Student: The target is a Triticum peptidase C1A papain C-terminal domain-containing protein: MAVAASVEAVNYLKTWRSIRLSVQELVDCNIENYGCNGGDYCYAFRYVKENGLTTESSYPYKARQGICRKLDKKVEGRISNFRYVRRDEDALEKAVAKQPVIVTVQGDHLQWYNRGIMDYKYDKRLTGWHAVLVVGYGTDSRGVKYWRIKNSWGKSWGEGGFGRIRRYVDDKRGALGIFVYRPVYPVLRT

The starting minibinder is: MKWKLYNEEEITAIEAIIKKYDLDNASDKEVIKILSNFPYYVFLVDGKLKVIKEKDDQWIPVAEKE

The predicted pose of the binder on its target:
């Protein structure tokens, strides 16, 4: 879900046109893309780089893997590459100033999130990793710095489908383990 | 004015902020810092600052600085 959302966002920033890309195509067609070691985003982004991605309407979501049925479908989402971000607060801030960035956080804390700035420390016992899109950053009225994230759980989750995670914490792994895995973003052709 | 503005219902608010903080003359870093305190998302895309906002479950364009 995060890969499709990141491509949608970068395309929107370049064109001012919204597109909805197929997550199901990634589920069905992104099987064993060779040449990647260990990164979920590497396989998905490599697929999108090589093949493009069709729209949600032409390749609807089914919540389970099916047969790849990309034949004769119009490709709307193309990227030229993808890039990793160094796992620290300054590097992520610089990257987010230029485009949304995928991060992976401990999703165990997201289930009950309602509002405010999440400030949970990395907990190695929590293994429910979840990818979200960082779309901005700021400082609240009390001086607390945060990342603004967009989640994939609908408008009823959090702050209208968005959330805030504390940034510049003392733990190098970041709040909710946000820097345990490398952040990543797609690059469009110009 | 060095800003391209979008959506009539957004123009009054964003123009007021641009004028109040003199964003025509501010650096990209200063613009990002200032606008981050408002309900906007600001990105530097291909050398241009693009300002968007969330409305009705969609991103909408607000402004673009050349």
């Amino acid at each position: 879900m995060a890969v499709a959302a990141s491509v949608e966002a970068v395309n929107y920033l370049k064109t001012w046109r919204s597109i909805r890309l197929s997550v199901q195509e990634l589920v069905d067609c992104n099987i064993e893309n060779y040449g990647c070691n260990g990164g979920d985003y590497c396989y998905a982004f490599r697929y999108v780089k090589e093949n493009g991605l069709t729209t949600e309407s032409s390749y609807p979501y089914k919540a389970r893997q099916g047969i790849c049925r990309k034949l004769d479908k119009k490709v709307e989402g193309r990227i030229s590459n993808f890039r990793y971000v160094r796992r620290d607060e300054d590097a992520l801030e610089k990257a987010v100033a230029k485009q949304p960035v995928i991060v992976t956080v401990q999703g165990d804390h997201l289930q009950w999130y309602n509002r405010g700035i999440m400030d949970y420390k990395y907990d190695k016992r929590l293994t429910g990793w979840h990818a979200v899109l960082v779309v901005g950053y700021g400082t609240d009225s009390r001086g607390v710095k945060y990342w603004r994230i967009k989640n994939s759980w609908g408008k009823s989750w959090g702050e209208g489908g968005f959330g805030r995670i504390r940034r510049y914490v003392d733990d190098k792994r970041g709040a909710l383990g946000i820097f345990v895995y490398r952040p990543v973003y797609p690059v469009l052709r110009t | 004015m060095k800003w391209k503005l979008y959506n009539e219902e957004e123009i009054t608010a964003i123009e007021a902020i641009i004028k109040k903080y003199d964003l025509d003359n501010a650096s990209d870093k200063e613009v990002i810092k200032i606008l981050s305190n408002f309900p906007y998302y600001v990105f530097l895309v291909d050398g241009k600052l693009k300002v968007i906002k969330e409305k009705d479950d969609q991103w909408i364009p607000v402004a673009e600085k050349e």

Tutor: Every structure and binding outcome here comes from computation rather than experiment.

Student: Binder Q58, in strand 3, has no steady target contact. Does Q58R leave the target bound more firmly?

Tutor: No, about as firmly, by prediction. Arginine only grazes target S18, and the starting design remains the incumbent.

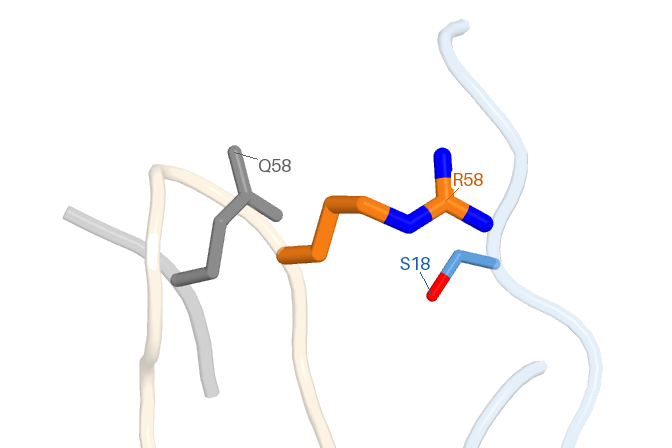
Q58R near target S18, with old side chains gray, new ones orange and target residues blue. These views use one predicted model apiece and draw its polar contacts as dashes; the text follows the consensus of the predictions, so the two can differ.

Student: Predict the outcome of F43W/Q58T. Binder F43, in strand 1, nestles among target L13, K98, Q99, P100 and V135.

Tutor: Complex formation is predicted to be disfavored, with no reliable placement. Tryptophan may be too bulky there, though the replacements are not separated.

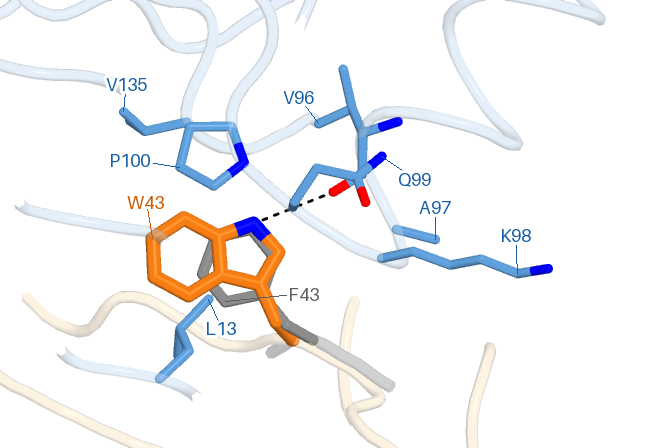
F43W amid target L13, K98, Q99, P100 and V135.

Student: Binder K33, in helix 2, lacks a steady contact. What does K33E do to affinity?

Tutor: It raises predicted affinity, giving a new incumbent. Glutamate forms a salt bridge with target R167 and lies against Y137 and G138, apparently outweighing repulsion from target E93. Binder K29 now pairs with that E93, and binder N37 hydrogen-bonds to target Y146.

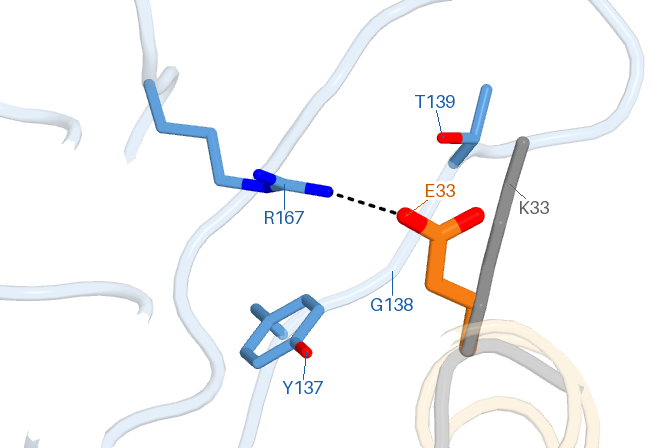
K33E near target Y137, G138 and R167, with the old binder overlaid on the new pose.

Student: Is complex formation favored or disfavored by E33F/Y41R? Binder E33 holds that bridge, and Y41, in strand 1, touches target V135 and F162.

Tutor: Strongly disfavored in the prediction, which finds no convincing arrangement. Phenylalanine cannot bridge to target R167, and arginine may be repelled by target R148.

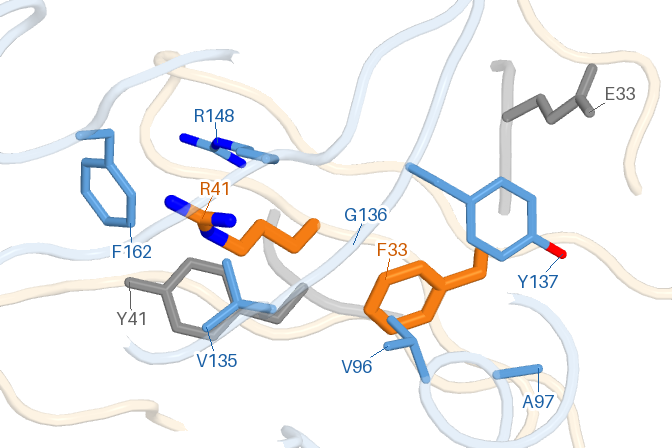
E33F/Y41R near target V135, Y137, R148 and F162, overlaid on the earlier pose.

Student: Would E33M alone, at that bridging position, be a gain or a loss?

Tutor: A large predicted loss, with docking uncertain. Methionine is roughly as long as glutamate, so the missing charge probably matters.

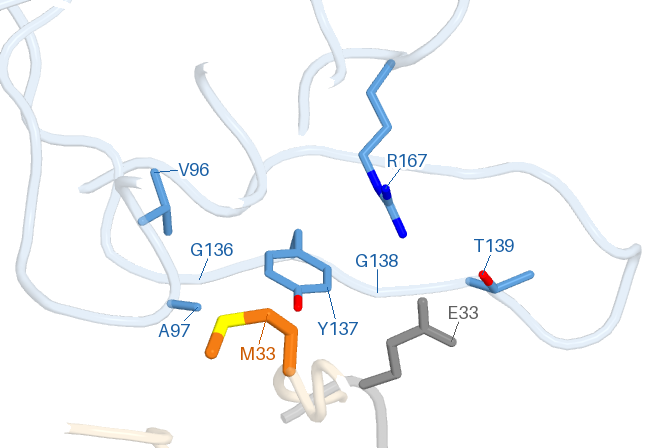
E33M near target Y137, G138 and R167, overlaid on the earlier pose.

Student: Binder S36, in helix 2, hydrogen-bonds to target Y137's backbone. W59, in strand 3, touches target A9 and Y12. Should S36A/W59L keep, gain or lose binding?

Tutor: It is expected to gain, and becomes the incumbent. Alanine rests against target Y146, hydrogen-bonding through its own backbone. Leucine retains the contact with target Y12 and a backbone bond to S18. Smaller side chains may seat better, but neither earns individual credit.

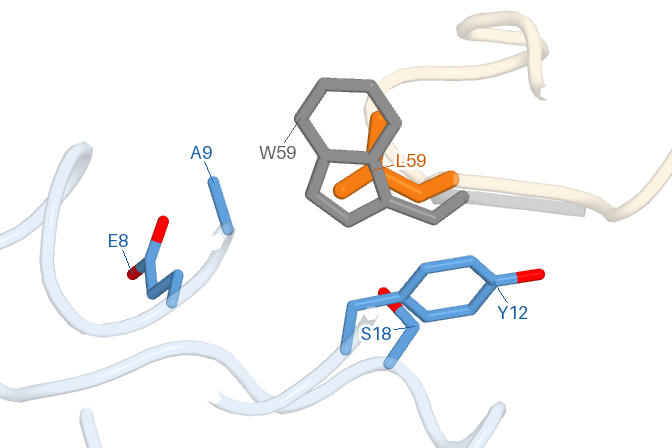
W59L beside target A9, Y12 and S18.

Student: Binder Q58 now brushes target S18 and R20. Does Q58R hold the target more firmly than this incumbent?

Tutor: No, predicted binding is about equal, so the incumbent stays. Arginine just skims target S18, suggesting a peripheral position.

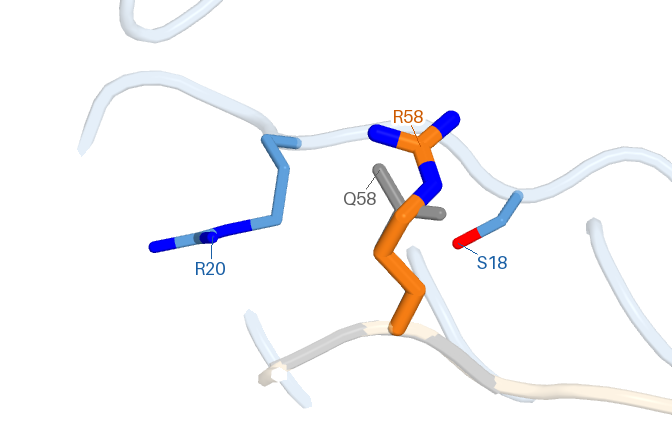
Q58R near target S18 and R20.

Student: Predict the outcome of I32L/E33R/Y41H/E54G. Binder I32, in helix 2, touches target A97 and Y137. E33 and Y41 sit as before, and E54, in strand 2, bridges to target K150.

Tutor: Complex formation is predicted to be heavily disfavored. Leucine loses target Y137, arginine finds no steady partner, and glycine scarcely reaches target F162, though histidine meets target V135, G136 and R148. Losing both bridges, plus binder K29's to target E93, plausibly explains it.

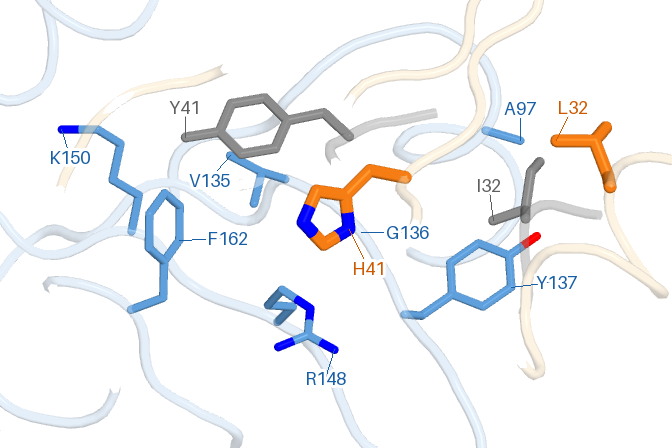
Y41H and I32L near target A97, V135, Y137 and R148.

Student: What does K29L/P61L do to affinity? Binder K29, in helix 2, pairs with target E93, while P61, in strand 3, leans on target W16.

Tutor: It sharply lowers predicted affinity. Binder L29 only brushes target Y137, and L61 trades the W16 contact for a backbone bond to target Y12. Binder V45 and K50 also lose target L13. The broken charge pair may contribute, but is not isolated.

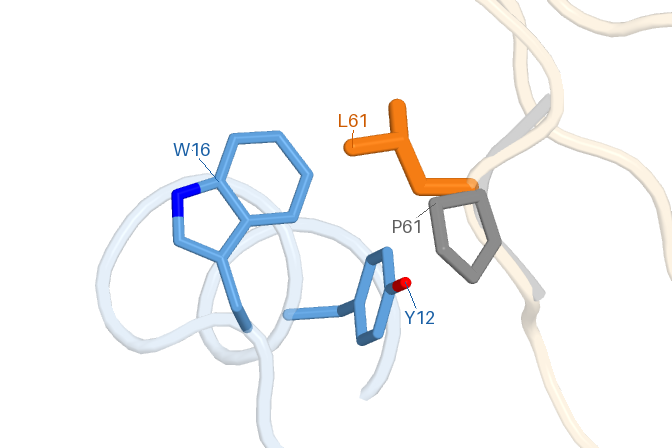
P61L beside target Y12 and W16.

Student: Is complex formation favored or disfavored by Y41D/Q58R? Binder Y41 still touches target V135 and F162, and Q58 grazes target S18 and R20.

Tutor: Favored, by prediction, and this candidate becomes the incumbent. Aspartate keeps target V135 and adds a salt bridge with R148, while binder R58 makes no lasting contact. Since Q58R alone was neutral, the new bridge is the likely cause.

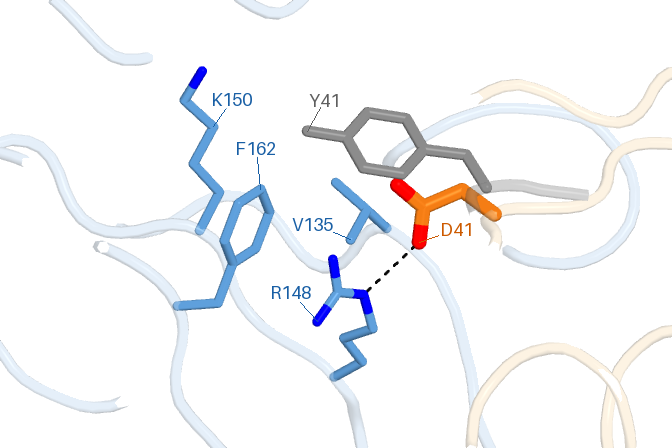
Y41D near target V135, R148, K150 and F162.

Student: Would K29D/E54K be a gain or a loss? Those binder residues pair with target E93 and K150, respectively.

Tutor: A heavy predicted loss, without a dependable pose. Both reversals would put like charges together where opposites attracted.

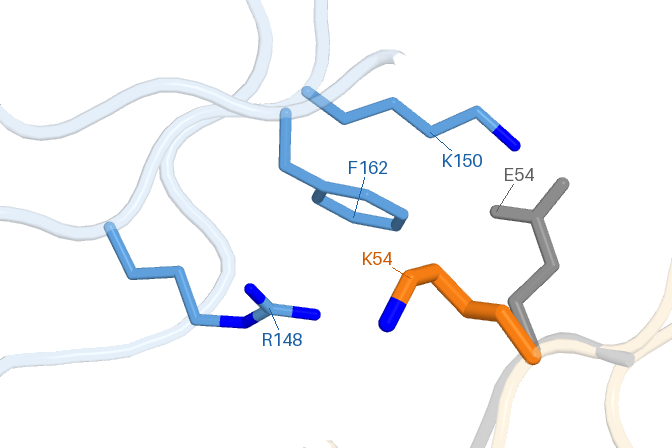
E54K near target R148, K150 and F162, overlaid on the earlier pose.

Student: Should K29E/E33D/V45T/D56N keep, gain or lose binding? Binder K29 and E33 hold their bridges, V45 in strand 1 touches target L13, and loop residue D56 grazes target K155.

Tutor: It is expected to lose a great deal, and its placement is unresolved. Glutamate could repel target E93, and the shorter aspartate might miss target R167, but the causes are entangled.

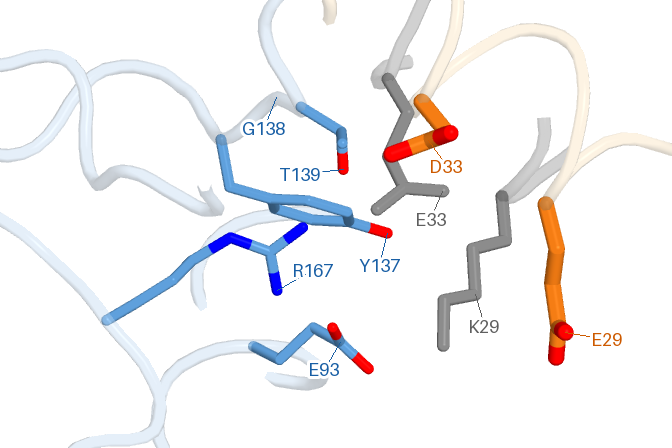
E33D and K29E near target E93, Y137 and R167, overlaid on the earlier pose.

Student: Does F43M/V45T/E54V/I60T bind more firmly? Binder F43 and V45 share target L13, E54 pairs with target K150, and I60, in strand 3, brushes target Y12.

Tutor: No, far less firmly in the model, with no trustworthy fit. Removing the ring and adding a hydroxyl may spoil the hydrophobic packing around target L13, though the lost bridge could also matter.

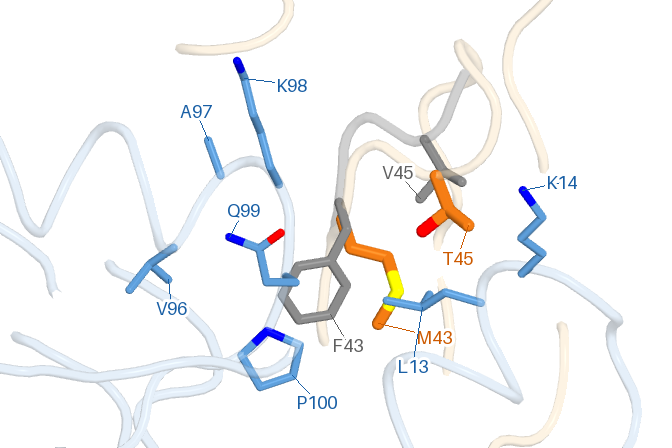
F43M and V45T near target L13, K98, Q99 and P100, overlaid on the earlier pose.

Student: Predict the outcome of P61A, where the binder's proline rests on target W16.

Tutor: Complex formation is predicted to be essentially unaffected, so the incumbent stands. Alanine keeps that contact and, having the amide hydrogen proline lacks, makes a backbone bond to target Y12. The proline ring seems dispensable.

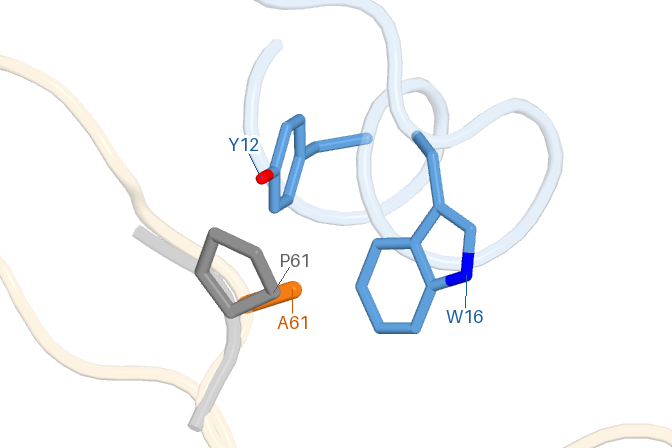
P61A beside target Y12 and W16.

Student: What does I11K/A36S/P39M/P61S do to affinity? Binder I11, in helix 1, has no steady contact. A36 touches target Y146, loop residue P39 touches target R148, and P61 touches target W16.

Tutor: It raises predicted affinity, making this the incumbent. The binder's serines hydrogen-bond to target tyrosines, S36 to Y146 and S61 to Y12. Methionine spreads across target R148, E159 and F162, with a backbone bond to R148, while lysine makes no steady contact. The added packing and bonds may all help.

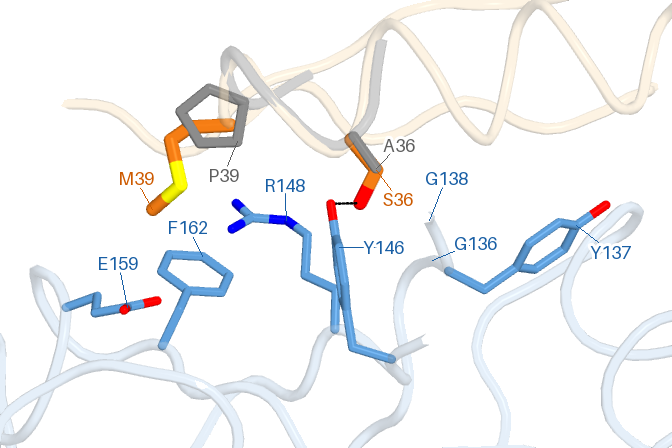
A36S and P39M near target Y146, R148, E159 and F162.

Student: Is complex formation favored or disfavored by L44F/E54L? Binder L44, in strand 1, bonds backbone to backbone with target A97, and E54 bridges to target K150.

Tutor: Neither, by prediction, so the incumbent remains. The backbone bond survives, and leucine lies against target V135 and K150, perhaps compensating for the bridge.

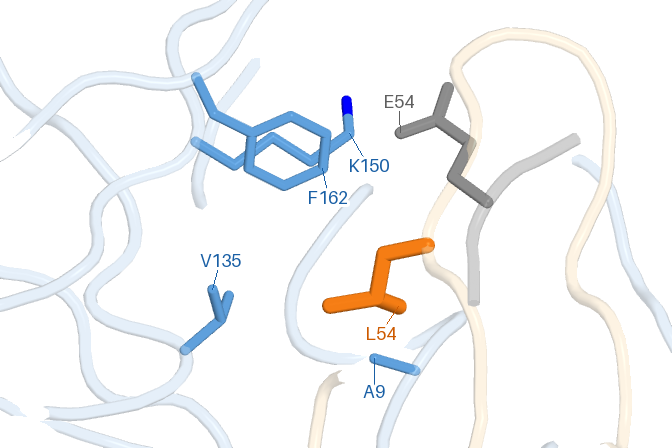
E54L near target V135, K150 and F162.

Student: Which design comes out best?

Tutor: The I11K/A36S/P39M/P61S candidate, which inherits K33E, W59L, Y41D and Q58R and restores the original S36. Its interface is confidently modeled, and its predicted binding far exceeds the start's: MKWKLYNEEEKTAIEAIIKKYDLDNASDKEVIEILSNFMYDVFLVDGKLKVIKEKDDRLISVAEKE

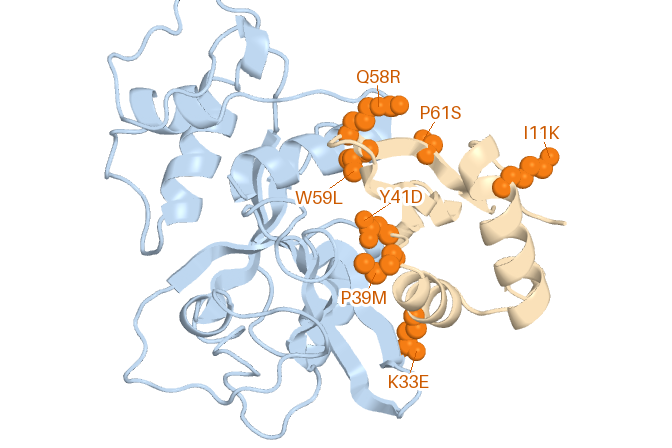
The final complex, with the target pale blue, the binder pale orange and side chains differing from the start as orange spheres.

Student: What does this target want from a binder?

Tutor: The predictions favor complementary charges around a hydrophobic patch. The clearest preferences are glutamate at binder position 33 for target R167 and aspartate at 41 for target R148, with lysine at 29 probably needed for target E93. Binder F43, V45, I52 and L59 supply nonpolar packing across target A9, Y12, L13 and W16, and I32 covers target A97 and Y137.

Methionine at binder position 39 and serines at 36 and 61 are favored as a group. Position 58 accepts glutamine or arginine, 44 works through its backbone, and 54 appears to tolerate leucine. The predictions discourage removing glutamate 33 and, less certainly because those replacements came in combinations, reversing the paired charges or disturbing F43 and V45.